A lysine on a β-strand, with a histidine two residues along and a mix of hydrophobic and acidic side chains nearby, marks the site examined here on sarcosine oxidase subunit gamma from Sphingomonadales. The binder is a 119-residue nanobody. All structures and binding outcomes below come from prediction, and none has been measured.

Target sequence: MPDAPDMPGWCRFDTGLAVAKIHITGGADVPGRLAAALGIDTPAPNRFTGNDDIALAAIAPGEWLLTGSGESVTEAMRRAEGIEDATVLAIDLTHGRTALRLEGPEGRDWLAAFTPLDLRPERLPTGAAVRTRLADIGVFIARTGEAPAFLLIVDQSYASHLRHLLS

Starting nanobody: QVQLQESGGGLVQAGGSLRLSCAASGYTDGTNAMAWYRQAPGKEREFVAAIKRDVSTVYADSVKGRFTISRDNAKNTVYLQMNSLKPEDTAVYYCAALEIDVEEETTYWGQGTQVTVSS

Backbone model:
Amino acid sequence: MPDAPDMPGWCRFDTGLAVAKIHITGGADVPGRLAAALGIDTPAPNRFTGNDDIALAAIAPGEWLLTGSGESVTEAMRRAEGIEDATVLAIDLTHGRTALRLEGPEGRDWLAAFTPLDLRPERLPTGAAVRTRLADIGVFIARTGEAPAFLLIVDQSYASHLRHLLS
Amino acid sequence: QVQLQESGGGLVQAGGSLRLSCAASGYTDGTNAMAWYRQAPGKEREFVAAIKRDVSTVYADSVKGRFTISRDNAKNTVYLQMNSLKPEDTAVYYCAALEIDVEEETTYWGQGTQVTVSS
């Protein structure tokens, strides 16, 4: 059952999304080298880039959030940890997180009611990736589409609270 | 709250070996990795090795092949076996518990144990 009872039509839990955090210390041109190892464009700060298989968000200096299918994320973690002349720590968070996708103006309006984040396209364009709050919960938010569309990721311990906010 | 106690430091001749221990208590389900860091006088603290919850390991290039991190889950203890020690390995070694999630990261530190490698 991918969605809980009483879920609005404009949202769904993405139970198949794999998530990892990547930390890199040391080395030169780490953002470019990470992106090259993964075969994607280098994400600027608070942006994400990707391909058909994975997305990589630059969430802080030396920290990235990696999302995609389980197989693609596992392979991407392996490639990241193979980077030489830098120390890479890749942590699989797939089983410690809950991911929610929001679609369209209704999803945006719901999100706007709970986050201090300015959701206007000129303030949060497609490709933006930030850490902020959803009510009293820490959340990762990415704007994934112009329609609009958003990906939200929270720690698994907040899954019930998140479901409550949707009901 | 995670509490960490290092032991096993000391004075050793170059080429020798030491085994550091880190006894941990108060682990949470949020602890994803245990790690060793080190800090030489006048230098920044640097990563040495980590062991993840799935028991895979990561090492700094400067210690690969010489140091081995391991865990004894029954004793809640993490070890760092240090072989072929060099004078540049001289530092205070800190055990760390890493609680990493999507939004935040918290590191719990031990008090440190001195390792001195003489030439």
């Amino acid at each position: 059952m991918p969605d809980a009872p009483d879920m609005p039509g404009w949202c769904r839990f993405d139970t198949g999304l794999a998530v990892a955090k990547i930390h890199i210390t040391g080395g030169a041109d780490v953002p470019g080298r990470l992106a090259a190892a993964l075969g994607i464009d280098t994400p600027a700060p608070n942006r994400f880039t990707g391909n058909d298989d994975i997305a990589l968000a630059a969430i802080a200096p030396g920290e990235w959030l990696l999302t995609g299918s389980g197989e693609s994320v596992t392979e991407a973690m392996r490639r990241a940890e193979g980077i030489e002349d830098a120390t890479v720590l890749a942590i699989d968070l797939t089983h410690g997180r809950t991911a929610l996708r929001l679609e369209g103006p209704e999803g945006r309006d719901w999100l706007a009611a709970f986050t201090p984040l300015d959701l206007r396209p000129e303030r949060l364009p497609t490709g933006a990736a930030v850490r902020t709050r959803l009510a009293d919960i820490g959340v990762f938010i990415a704007r994934t589409g112009e329609a609009p569309a958003f990906l939200l990721i929270v720690d698994q311990s907040y899954a019930s609270h998140l479901r409550h906010l949707l009901s | 709250q995670v509490q960490l106690q290092e032991s096993g430091g000391g004075l050793v001749q170059a080429g020798g070996s030491l085994r550091l221990s880190c006894a941990a208590s108060g682990y949470t389900d949020g602890t994803n990795a245990m790690a060793w860091y080190r800090q030489a006088p006048g230098k920044e603290r640097e990563f040495v090795a980590a062991i993840k919850r799935d028991v895979s390991t990561v090492y700094a290039d400067s210690v690969k092949g010489r140091f081995t991190i391991s865990r004894d889950n029954a004793k809640n203890t993490v070890y760092l076996q240090m072989n072929s020690l060099k004078p540049e390995d001289t530092a205070v070694y800190y055990c760390a518990a890493l609680e990493i999630d999507v939004e935040e990261e918290t590191t719990y530190w031990g008090q440190g144990t001195q390792v001195t490698v003489s030439s």

Residues are numbered sequentially along each chain, not by an antibody scheme. In the starting model, the binder's CDR3 runs past that lysine, target K21, and reaches target L65, R131 and D155. CDR1, CDR2 and the framework meet the target between E81 and I91. Each variant is built on the running best, initially this starting design.

The change A50Y replaces a small CDR2 residue that only grazes target L89. The predicted verdict is greatly reduced binding. The variant cannot be placed reliably on the target, so its contacts are unknown. A plausible inference is that the space beside L89 admits a methyl group but not a phenol ring.

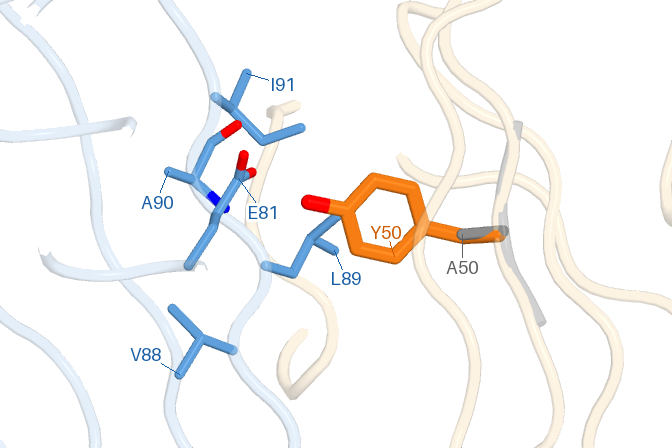
A50Y is overlaid on the earlier pose near target V88, L89 and I91, with the old side chain gray, the new one orange and target residues blue. These views use one predicted model apiece and draw its polar contacts as dashes; only those that persist from model to model count as bonds in the text.

The next variant combines K52P, V58S and I100L. Binder K52 forms a salt bridge with target E81, hydrogen-bonds to the A90 backbone and rests against I91. Binder V58 brushes target E81, V88 and L89, while binder I100 lies against target K21 and I91. Engineered into the running best, these changes are predicted to loosen binding severely, and no dependable pose emerges. Proline cannot supply lysine's polar contacts and may distort CDR2, but none of the changes is tested alone.

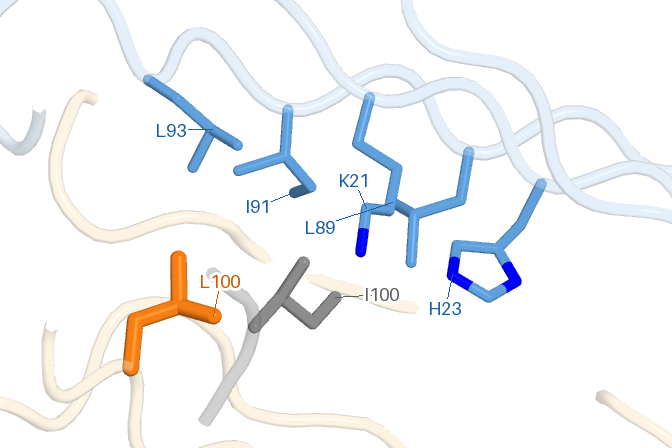
I100L is overlaid on the earlier pose beside target K21, H23, L89 and I91.

V102Y alters a CDR3 valine that contacts target L65 and F140 and hydrogen-bonds through its backbone to K21. Predicted binding worsens sharply. The model again settles on no reliable arrangement. Tyrosine is probably too large for this mostly hydrophobic recess, and its hydroxyl may be buried without a partner.

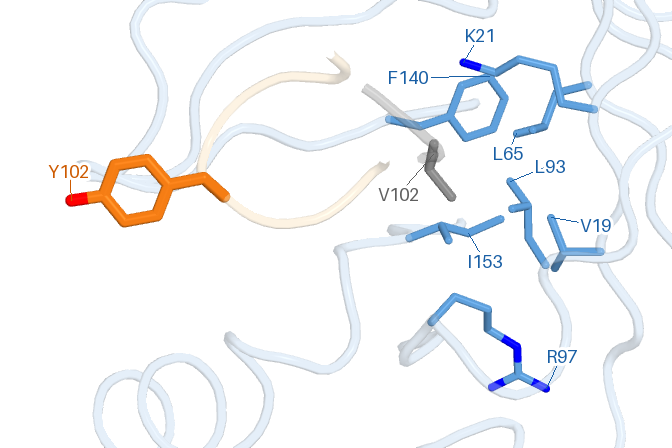
V102Y is overlaid on the earlier pose among target L65, L93, F140 and I153.

V102L, E103P and E105S change that valine along with two CDR3 glutamates. Binder E103 lies over target G138 and V139 and hydrogen-bonds with R131 and the D155 backbone. Binder E105 pairs with target K21 and hydrogen-bonds to H23, close to the like charge of E63. Set against the running best, the variant is about equal in predicted binding and is not kept. L102 reaches target L65, L93 and R97, P103 sits against R131, G138 and V139, and S105 holds K21 by a hydrogen bond instead of a salt bridge. Gains and losses may cancel.

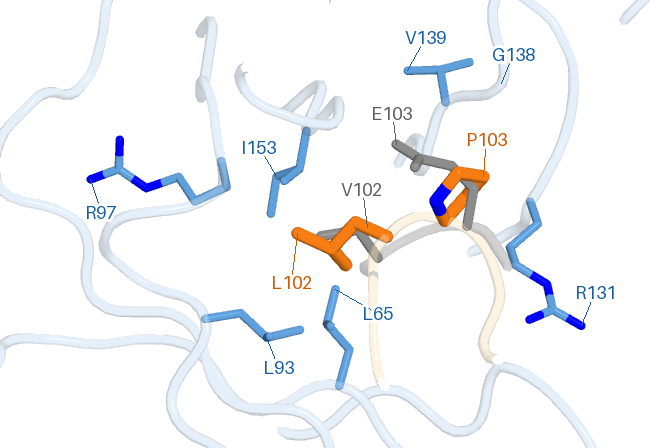
V102L and E103P are shown with target L65, L93, R97, R131 and V139.

N32F places an aromatic ring in CDR1, where the asparagine leans on target I91. The computed consequence for complex formation is a large loss. No trustworthy pose is available to explain it. Although phenylalanine suits isoleucine chemically, this position may lack room for a ring.

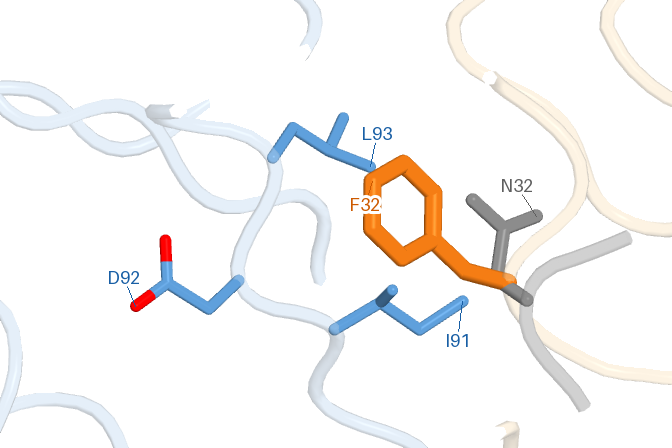
N32F is shown beside target I91, D92 and L93.

V102L is then made alone, at the valine that touches target L65 and F140. Its predicted binding is superior, and it becomes the running best. Leucine keeps target L65, adds L93, R97 and I153, and makes a backbone hydrogen bond to R131. Elsewhere, binder F47 gains contact with target T25, and binder V58 with target L89. In this version of the loop, a modestly longer aliphatic side chain seems to fill the recess without the bulk of tyrosine.

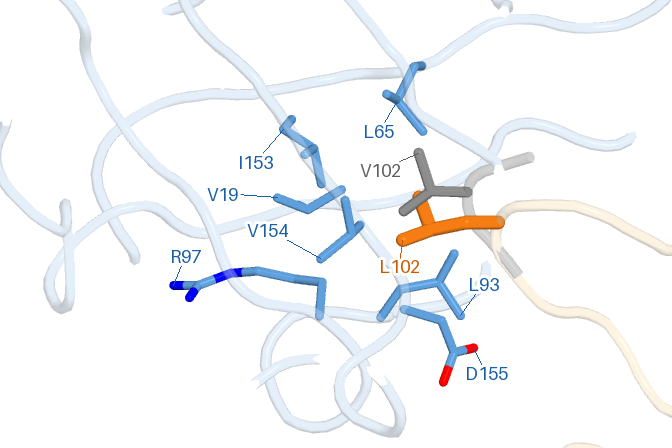
V102L is shown among target L65, L93, R97 and I153.

E103F replaces a glutamate that now contacts only target G138. The modelled verdict is improved binding, and the change is carried forward. The phenylalanine spreads across target R131, G138, V139, F140 and V154. The gain could reflect this wider contact, the removal of a negative charge near target D155, or both.

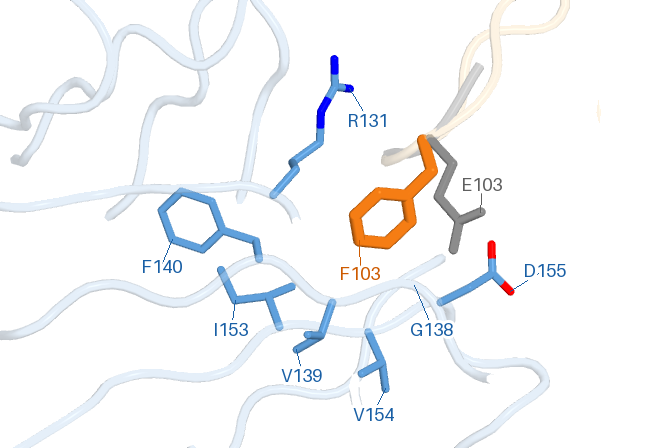
E103F is shown against target R131, G138, V139, F140 and D155.

D101E, L102V and E105D arrive together. Binder D101 bonds through its backbone to target K21 and sits near D155, while binder L102 contacts target L65, L93, R97 and I153. Binder E105 engages target K21 and H23. Introduced into the running best, the set tightens predicted binding, and all three changes are kept.

E101 now rests against target D155 despite their shared charge. V102 retains target L65 and I153, with backbone hydrogen bonds to K21 and D155, and D105 preserves the K21 salt bridge and the H23 hydrogen bond. Binder F103 leaves target F140 but gains T132 and a backbone bond to D155. Because leucine outperforms valine in the earlier loop, the benefit may lie in how the whole loop now seats, and no single change can be credited.

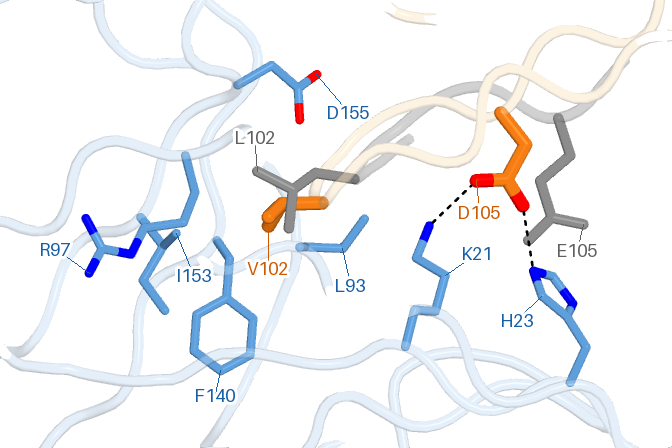
L102V and E105D are shown with target K21, H23, I153 and D155.

E104D shortens a CDR3 glutamate that only skims target D155. Predicted binding holds, and the running best is unchanged. The aspartate makes similarly marginal contact, now with target K21, which suggests that neither acid contributes much to the interface.

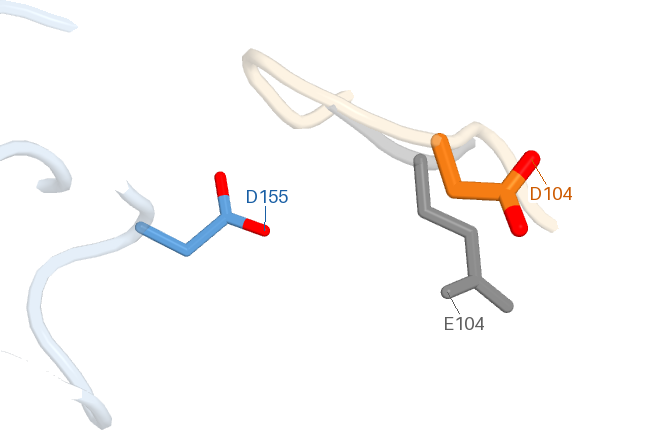
E104D is shown near target D155.

Another variant joins V55G, E101D and V102L. Binder V55, in CDR2, has no persistent target contact. Binder E101 touches target D155 and binder V102 touches L65 and I153, and both bond to target K21 through their backbones. The prediction is that these changes do essentially nothing to binding, and they are not adopted. G55 also stays clear of the target, D101 gains a salt bridge with target R97, and L102 adds contact with R97 and F140. Binder F103, however, loses target T132 and its backbone bond to D155. These shifts may offset one another, and leucine's advantage appears to depend on its neighbours.

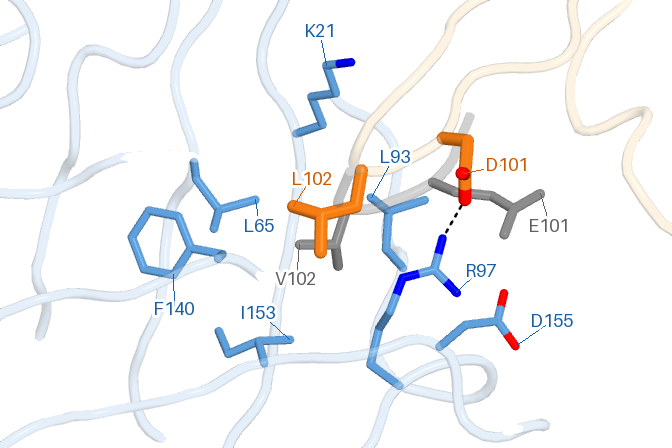
V102L and E101D are shown with target K21, L65, R97, F140 and D155.

F103S removes the ring that covers target R131, T132, G138 and V139, at a position whose backbone bonds to R131 and D155. The expected effect on complex formation is no real difference, so F103 stays. Serine keeps the backbone bond to target R131, touches G138 and hydrogen-bonds to D155, while binder V102 loses its backbone bond to target K21. The polar contact may compensate for the missing ring. It is also possible that E103F helps largely by removing the carboxylate.

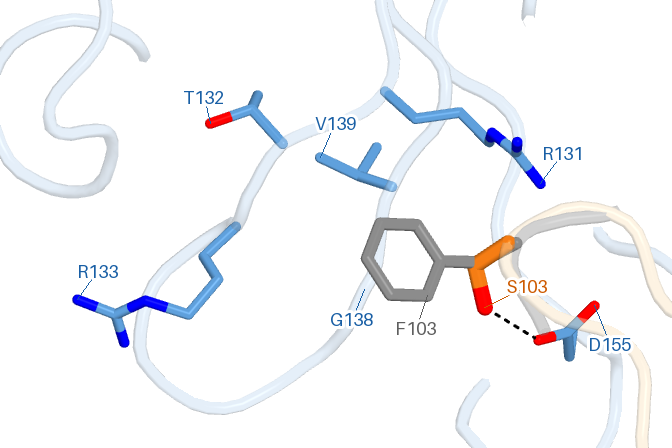
F103S is shown with target R131, T132, G138, V139 and D155.

M34T, V58K and V102L span all three CDRs. Binder M34 makes no lasting contact with the target, V58 rests on target L89, and V102 meets target L65 and I153. Compared with the running best, the variant is inferior in predicted binding. T34 remains out of contact, K58 trades L89 for a hydrogen bond to the target E81 backbone, and L102 adds target L93 and V154. Framework residue D61 loses its bond to the target D85 backbone, and CDR3 loses side-chain contacts with target D155 and T132. A charge beside hydrophobic L89 is one possible cause, but an effect of M34T on the nanobody's own core cannot be excluded.

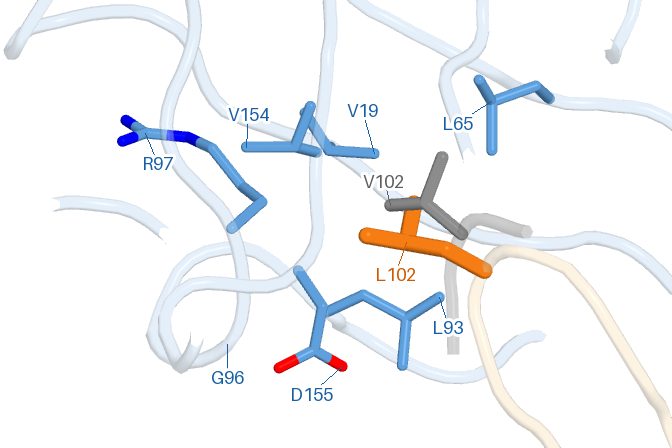
V102L is shown among target V19, L65, L93, R97 and V154.

I100N puts a polar amide where the CDR3 isoleucine nestles against target K21, H23 and I91. The predicted verdict is reduced binding. Asparagine keeps target I91 and gains a backbone bond to R97, but no longer lies against K21 or H23. Binder K52 also loses contact with target I91, and binder F103 its backbone bond to target D155. The site probably prefers a nonpolar group between the lysine's aliphatic stem, the histidine ring and I91.

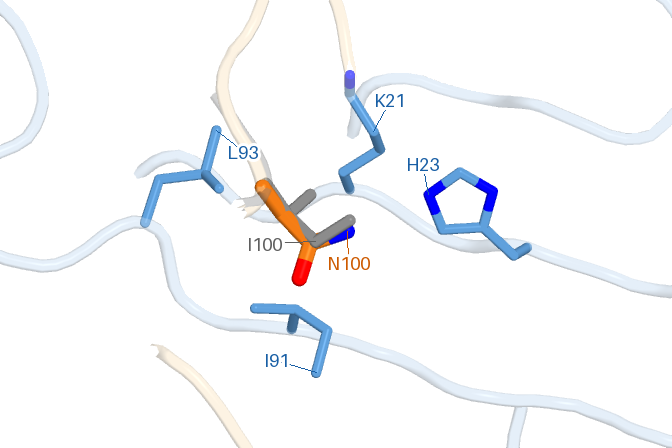
I100N is shown with target K21, H23, I91 and L93.

V58I adds one carbon to the CDR2 side chain that rests on target L89. Built into the running best, it preserves predicted binding without improving it, and valine is retained. Isoleucine touches target V88 as well as L89, while binder E104 comes near the like charge of target D155. Either branched aliphatic residue appears adequate here.

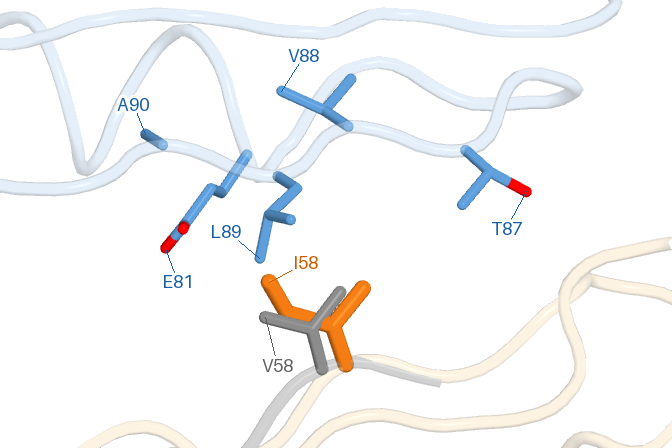
V58I is shown beside target E81, V88 and L89.

D105Q neutralizes the aspartate that forms a salt bridge with target K21 and a hydrogen bond with H23, near E63. Modelled binding worsens. Glutamine keeps the H23 bond but loses the salt bridge, and binder F103 parts from target T132. New contacts from binder V102 to target L93 and from the binder E104 backbone to target D155 do not make up the difference. Attraction to K21 seems to outweigh any repulsion from E63.

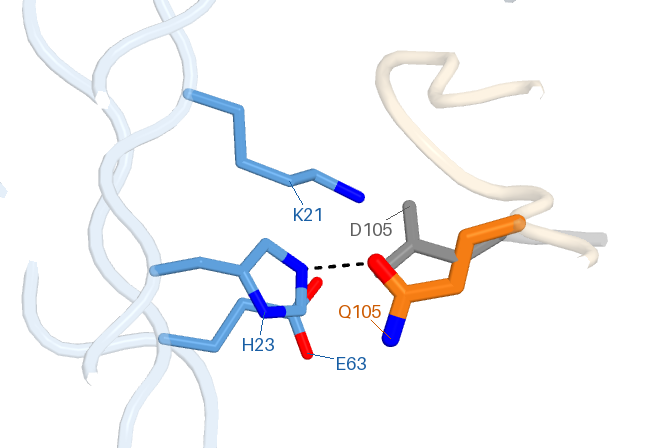
D105Q is shown with target K21, H23 and E63.

N32W substitutes tryptophan for the CDR1 asparagine that abuts target I91. The prediction is a steep reduction in binding. The indole reaches target L93 as well as I91, yet binder D61 loses its bond to the target D85 backbone and binder I100 loses target H23. Taken with N32F, this suggests that a bulky residue here displaces the nanobody, so that added local contact costs contacts elsewhere.

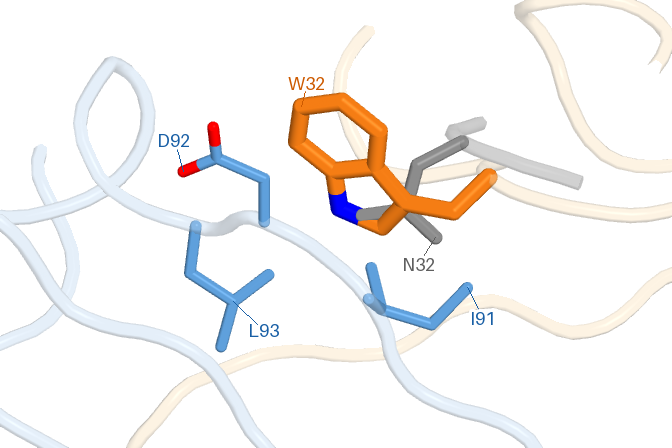
N32W is shown beside target I91, D92 and L93.

F103P replaces the phenylalanine that lies across target R131, T132, G138 and V139 and bonds through its backbone to R131 and D155. The computed consequence for complex formation is a loss. Proline keeps target R131, G138 and V139 and gains a backbone bond to K21, but gives up T132 and the D155 bond. Binder V102 loses its backbone bond to target K21, E101 its contact with target D155, and D61 its bond to target D85. Since serine is tolerated, the likely problem is proline's rigid backbone and missing amide hydrogen, more than the absence of the aromatic ring.

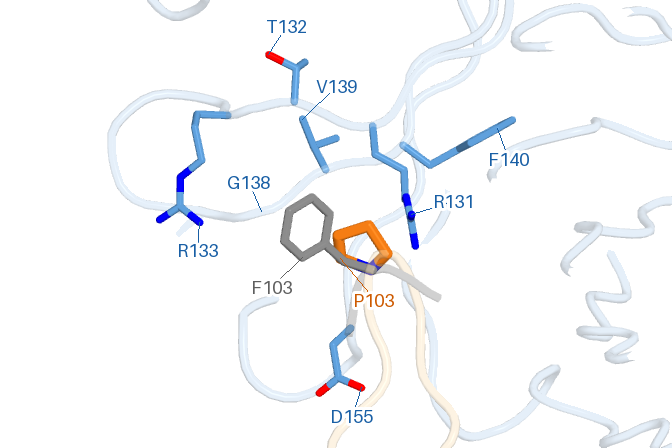
F103P is shown with target R131, T132, G138, V139 and D155.

The best design overall carries D101E, E103F and E105D, with position 102 back at its original valine. Its predicted binding is far better than that of the starting design, and its interface is modelled with confidence.

Final nanobody: QVQLQESGGGLVQAGGSLRLSCAASGYTDGTNAMAWYRQAPGKEREFVAAIKRDVSTVYADSVKGRFTISRDNAKNTVYLQMNSLKPEDTAVYYCAALEIEVFEDTTYWGQGTQVTVSS

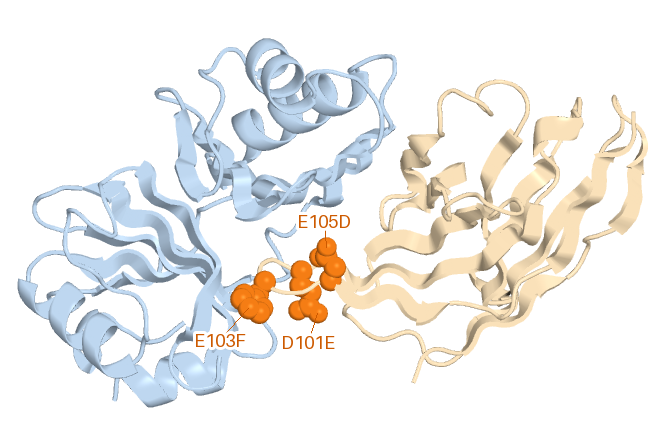
The whole final complex is shown with the target pale blue, the binder pale orange and the side chains that differ from the start as orange spheres.

The predictions favor a binder whose CDR3 surrounds target K21 and makes backbone hydrogen bonds to K21, R131 and D155. Binder position 100 does better with isoleucine than with a polar amide, and position 105 with an acid that can engage both target K21 and H23. Position 102 suits valine or leucine, depending on its neighbours, against target L65 and I153. At 103, phenylalanine improves on glutamate and serine does about as well as phenylalanine, so an uncharged side chain on an unconstrained backbone may matter more than size. Positions 101 and 104 appear to accept either acid, although 101 is never varied alone.

Outside CDR3, the favored design keeps a compact N32 against target I91 and a branched aliphatic residue at 58 on target L89. It also retains binder K52 paired with target E81, and framework F47 and D61 against target T87 and D85, though their individual contributions are untested. The models argue against aromatic bulk at binder positions 32, 50 and 102, proline at 103, and giving up the salt bridge to target K21.